# A nanobody against a Bacillota helix-turn-helix protein

The target is a helix-turn-helix type 11 domain-containing protein from Bacillota.

Target sequence: MQKELLAKHLRRYHHGAENAVISRELEHTFRVSGKELRDQVNALRRAGVPIASDQNGYFYAKTEAEVRLTIQHMRNRISGISAAITGLRHSLAAFDNTQIRLPLEGGDDS

Starting nanobody, numbered sequentially: QVQLQESGGGLVQAGGSLRLSCAASGSISSNDFMGWYRQAPGKQREFVAISIGILELYAGSVKGRFTISRDNAKNTVYLQMNSLEPEDTAVYYCNVFTNEADYWGQGTQVTVSA

All structures and binding effects here are computed, not measured.

## The binder's CDR loops

Round 1. Would I regret ordering L55V with F97L?

Result: No, predicted binding improves, and the pair becomes the baseline. In CDR2, Val55 keeps leucine's packing on target Gly48 and Val49 and adds Ala47. In CDR3, Leu97 lies against target Lys8, Arg11 and Arg12, as phenylalanine did. Binder Asp32 gains a salt bridge to Arg11, while binder Thr98 loses a backbone hydrogen bond to Arg12. Neither substitution can take the credit yet.

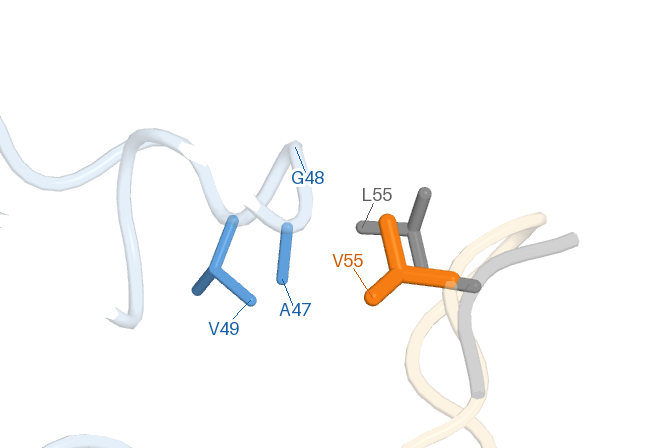
L55V beside target Ala47, Gly48 and Val49, with the old side chain gray, the new one orange and the target blue. Dashes in these pictures mark polar contacts in a single prediction; the text goes by what most predictions agree on, which may be fewer bonds.

Round 2. How does L57R with N95W rate?

Result: Most likely very harmful, so the baseline stays. Binder Leu57 rested on target Glu4, and binder Asn95 hydrogen-bonded to target Lys8. The variant cannot be placed reliably, and either larger side chain could be responsible.

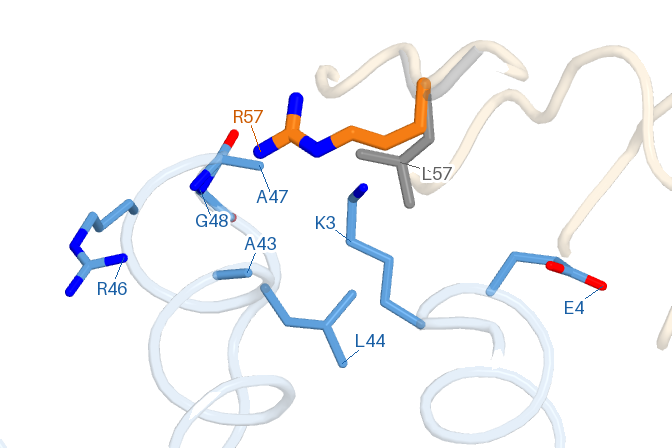
L57R overlaid on the earlier pose, near target Glu4, Leu44 and Ala47.

Round 3. Would you expect N31E with N99V to destabilise the complex?

Result: No, it is likely stabilised, and both substitutions carry forward. CDR1 position 31 only grazes target Arg11 either way. Val99 trades asparagine's hydrogen bond to Arg11 for light contact with target Arg11, Arg12 and His15. Glutamate may suit this positive patch, but the contacts do not explain the gain.

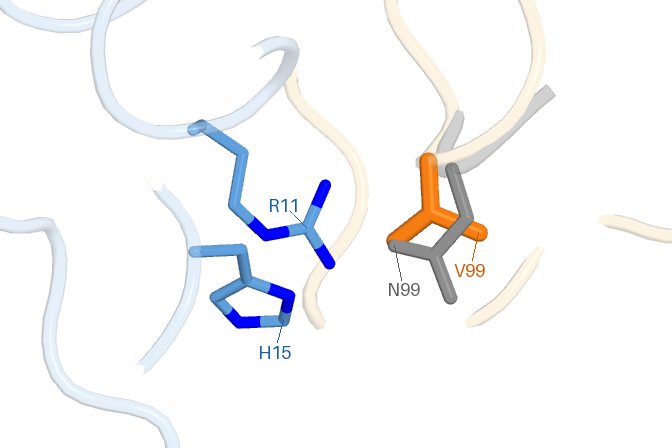
N99V beside target Arg11 and His15.

Round 4. Is F33L with L97F favourable for binding?

Result: Strongly unfavourable in the prediction, and not kept. No dependable pose emerges. Binder Phe33 had covered target Ala7, Lys8, Arg11 and Tyr60. Since the starting design accommodated Phe97, losing the broad ring at 33 is the likelier cause, though it is not isolated.

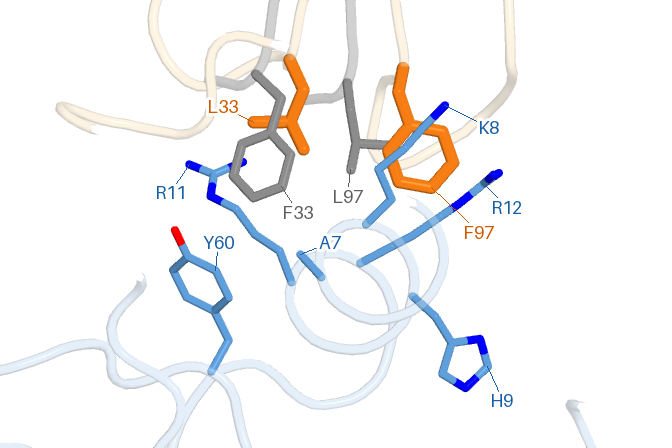
F33L and L97F near target Ala7, Lys8, Arg11, Arg12 and Tyr60.

Round 5. Is V55L an order I'd regret?

Result: Probably; predicted binding gets much worse, so Val55 stays. Leucine still meets target Gly48 and Val49 but loses Ala47. This reversal isolates position 55 and suggests that the shorter side chain fits better where the target's helix gives way to a loop.

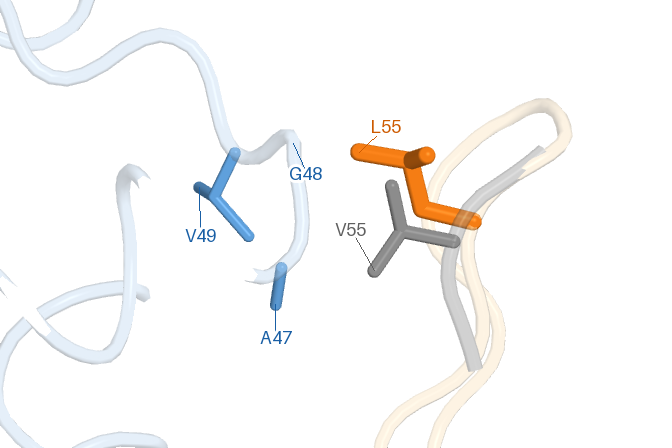
V55L beside target Ala47, Gly48 and Val49.

## CDR3 and the target's basic helix

Round 6. How would you rate N95E?

Result: Most likely very harmful, and the baseline holds. Glu95 replaces asparagine's hydrogen bond to target Lys8 with a salt bridge, but binder Asp102 loses its own bridge to that lysine. Binder Tyr37 also switches its hydrogen bond from target Glu4 to Lys8. The added acid may compete within an existing network.

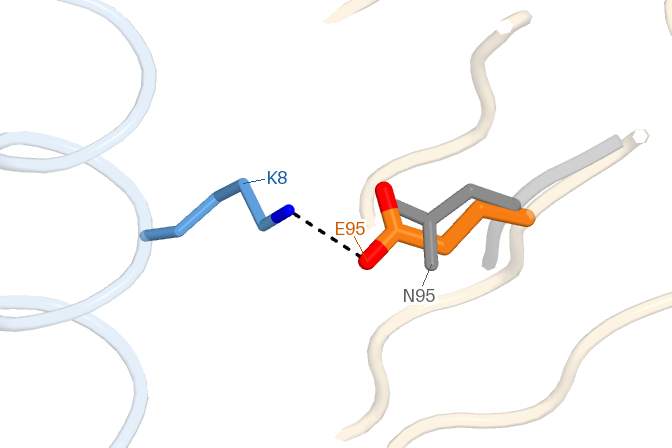
N95E beside target Lys8.

Round 7. Should L97S destabilise the complex?

Result: No, the complex is likely stabilised, and Ser97 joins the baseline. Serine keeps the packing on target Lys8, gives up that on Arg11, and hydrogen-bonds to Arg12. Binder Ile50 loses its packing on Lys8, but Tyr37 bonds to that lysine, Thr98 regains its backbone bond to Arg12, and Val99 settles onto Arg11. A small polar side chain may let CDR3 sit more snugly against the helix.

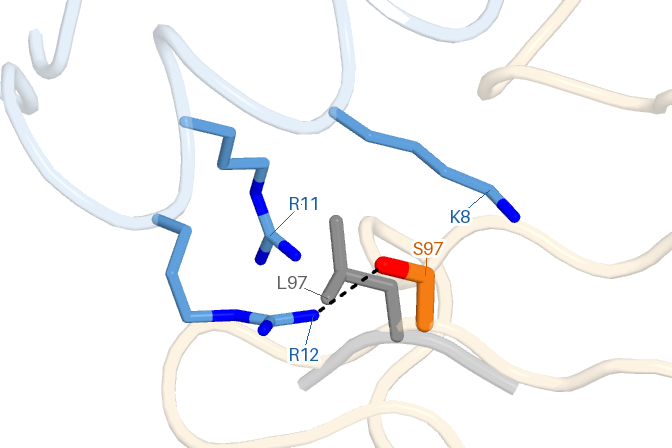
L97S beside target Lys8, Arg11 and Arg12.

## CDR2 and the interface rim

Round 8. Is E56A with E100S favourable or unfavourable?

Result: Neither; predicted binding looks unchanged, and the pair is not adopted. Binder position 56 has no lasting target contact, and position 100 only brushes target Arg12, before and after. Binder Val55 slips off target Val49, but the two acids appear dispensable.

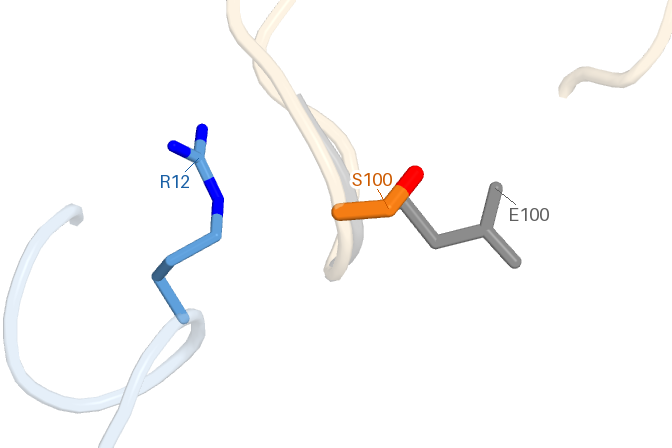
E100S beside target Arg12.

Round 9. Would I regret ordering I52N with L57R?

Result: Probably; modelled binding is far worse, and the baseline stands. Binder Ile52 lay against target Val49, while Leu57 by now only skimmed target Leu44 and Ala47. With both made polar, no reliable pose remains. Lost hydrophobic contact is a plausible cause, but Arg57 again comes with a second substitution.

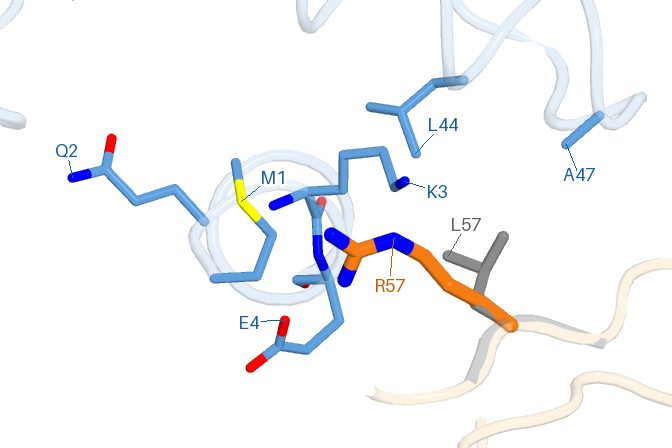
L57R overlaid on the earlier pose, near target Glu4, Leu44 and Ala47.

Round 10. How does E31W with V99L rate?

Result: Most likely neutral, so the baseline is retained. Trp31 touches target Arg11 as lightly as glutamate did. Leu99 preserves valine's packing on Arg11 and backbone bond to target Arg12, and also reaches target His15. The extra bulk brings no evident benefit.

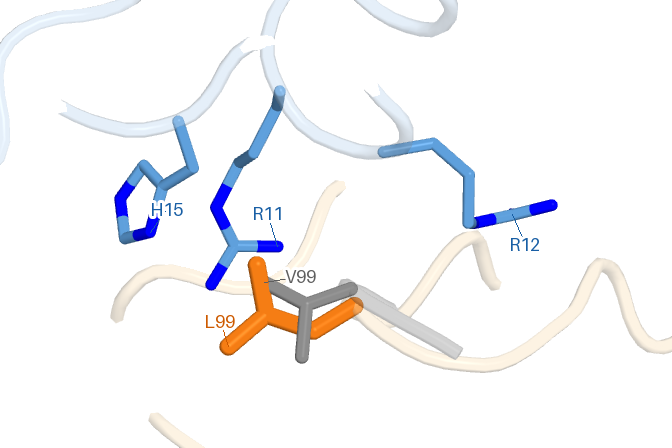
V99L beside target Arg11, Arg12 and His15.

Round 11. Would you expect I52Y to destabilise the complex?

Result: Yes, it is likely greatly destabilised, so Ile52 stays. Tyrosine packs against target Pro50 and Tyr60 and hydrogen-bonds to the latter. However, binder positions 52 and 55 both lose target Val49. The new contacts apparently cannot replace that aliphatic fit.

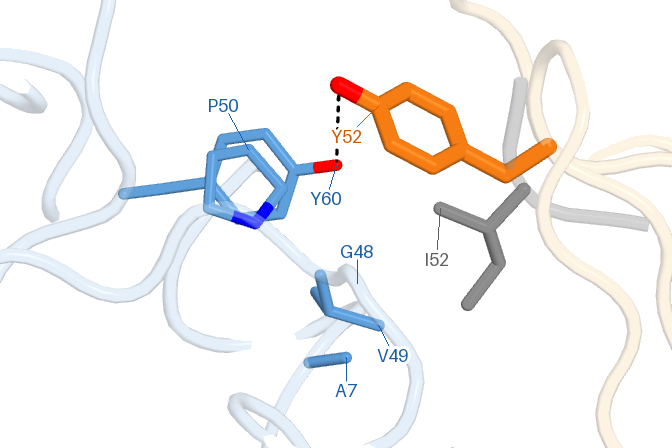
I52Y near target Val49, Pro50 and Tyr60.

## Around target Lys8 and Arg11

Round 12. Is D32P with N95H favourable for binding?

Result: It is predicted to be unfavourable and is set aside. His95 keeps the hydrogen bond to target Lys8, but Pro32 cannot form aspartate's salt bridge to target Arg11. Binder Asp102 also loses its bridge to Lys8. New backbone bonds from binder Glu31 and Ser97 to Arg11 seem not to compensate.

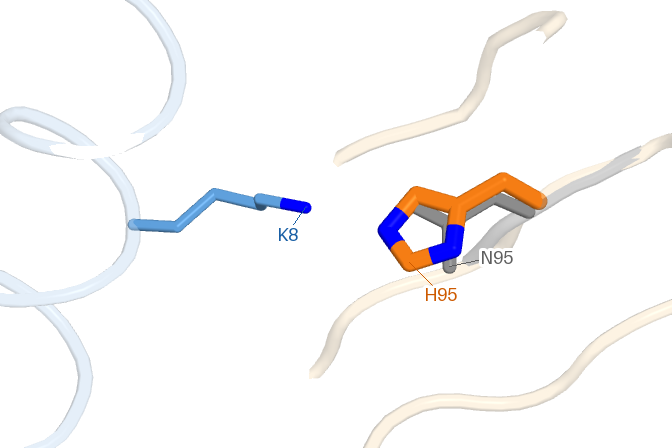
N95H beside target Lys8.

Round 13. Is N95L something I'd regret ordering?

Result: Probably; predicted binding falls sharply, and Asn95 remains. Leucine cannot hydrogen-bond to target Lys8, and the variant has no trustworthy pose. Taken with the glutamate, histidine and tryptophan variants, this suggests the site needs a small, neutral, polar side chain.

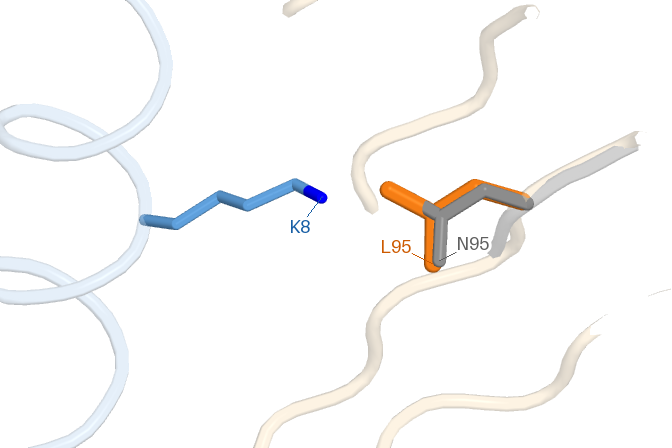
N95L overlaid on the earlier pose, beside target Lys8.

Round 14. How would you rate D32N with A101G?

Result: Most likely harmful, so neither is kept. Asn32 has aspartate's shape without its charge, and the salt bridge to target Arg11 fades to a light touch. Gly101 loses alanine's backbone bond to target Arg12, and binder Val99 loses its own. Missing charge, a looser CDR3 or both could account for this.

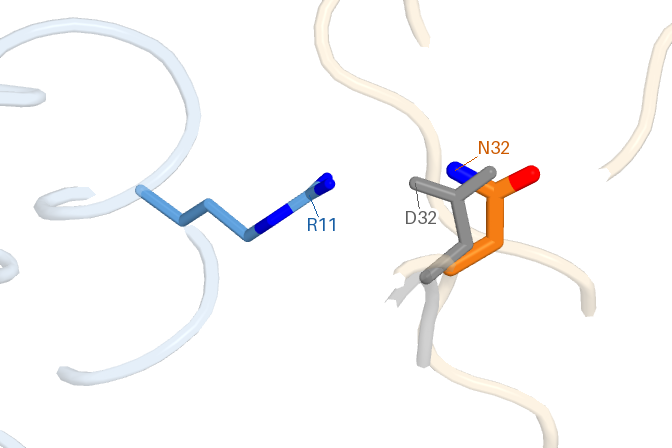
D32N beside target Arg11.

Round 15. Should E31D destabilise the complex?

Result: No, stability likely stays the same, and Glu31 is retained. Both acids only graze target Arg11, which probably explains why their length matters little.

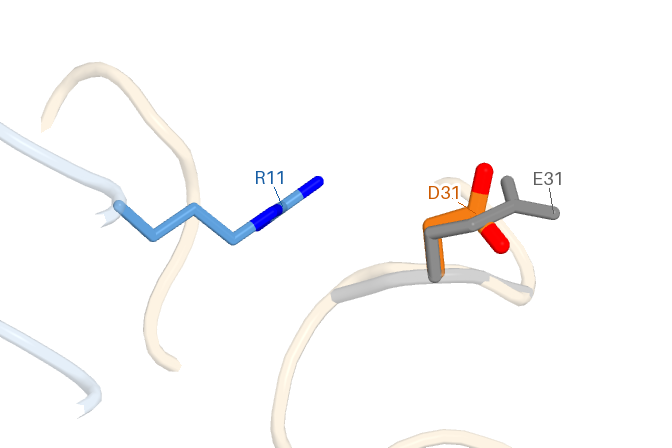
E31D beside target Arg11.

Round 16. Is L57Y with D102N favourable or unfavourable?

Result: Strongly unfavourable by computation, leaving the baseline in place. The variant has no convincing pose. Asn102 lacks the charge with which aspartate bridged target Lys8 and Arg12, while Tyr57 adds bulk near target Leu44 and Ala47. Their effects cannot be separated.

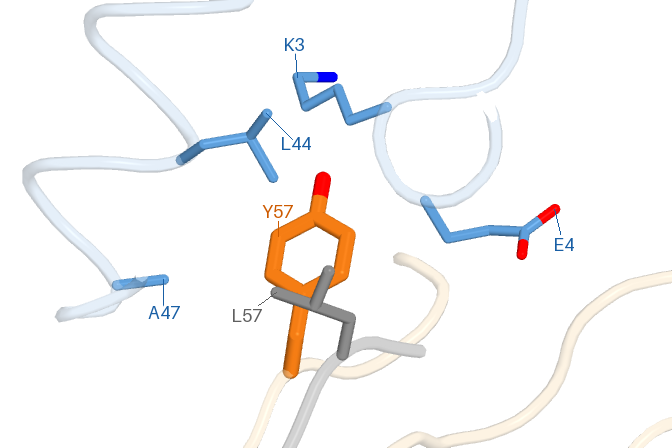
L57Y overlaid on the earlier pose, near target Glu4, Leu44 and Ala47.

Round 17. Would I regret ordering E31N with F33D?

Result: Probably; expected binding is much worse, and the pair is dropped. No pose can be assigned with confidence. Asn31 was tolerated in the starting design, so suspicion falls on Asp33, which cannot reproduce the ring's packing on target Ala7, Lys8, Arg11 and Tyr60.

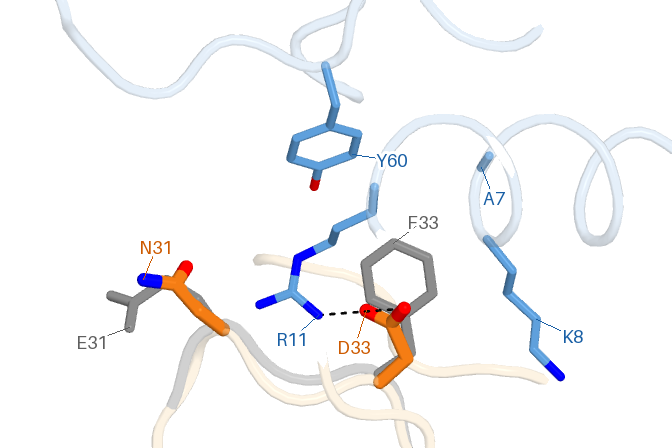
F33D and E31N near target Ala7, Lys8, Arg11 and Tyr60.

## What this target wants

The best design comes from round 7 and differs from the start by N31E, L55V, F97S and N99V. Its modelled interface is confident, and it is predicted to bind far better.

Final sequence: QVQLQESGGGLVQAGGSLRLSCAASGSISSEDFMGWYRQAPGKQREFVAISIGIVELYAGSVKGRFTISRDNAKNTVYLQMNSLEPEDTAVYYCNVSTVEADYWGQGTQVTVSA

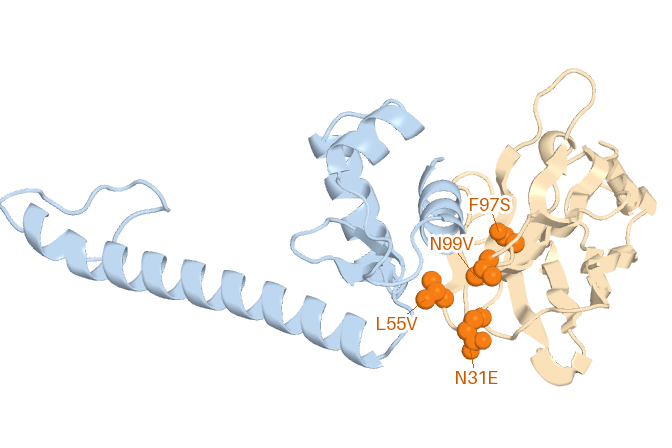
The final complex, with the target pale blue, the binder pale orange and side chains changed from the start as orange spheres.

The predictions favour a binder that gives the target's basic helix well-placed partners: Asp32 for Arg11, Asp102 for Lys8 and Arg12, neutral Asn95 for Lys8, and small, polar Ser97 for Arg12. The backbone of binder Thr98, Val99 and Ala101 also holds Arg12. In the framework, Tyr37 bonds to target Glu4 and Lys8, and Phe47 rests on Glu4.

They also favour the binder's Phe33 ring across the target helix and Tyr60, with aliphatic Ile52 and compact Val55 against target Val49. Binder positions 31, 56 and 100 appear tolerant, and 99 accepts valine or leucine.

The substitutions to avoid, on these predictions, are leucine at 55, tyrosine at 52, and an acidic or hydrophobic residue at 95. Replacing Asp32, Phe33, Leu57 or Asp102 also looks risky, though each was tried only in pairs. A new salt bridge or hydrogen bond is no predicted gain in itself, so check which existing contacts it displaces.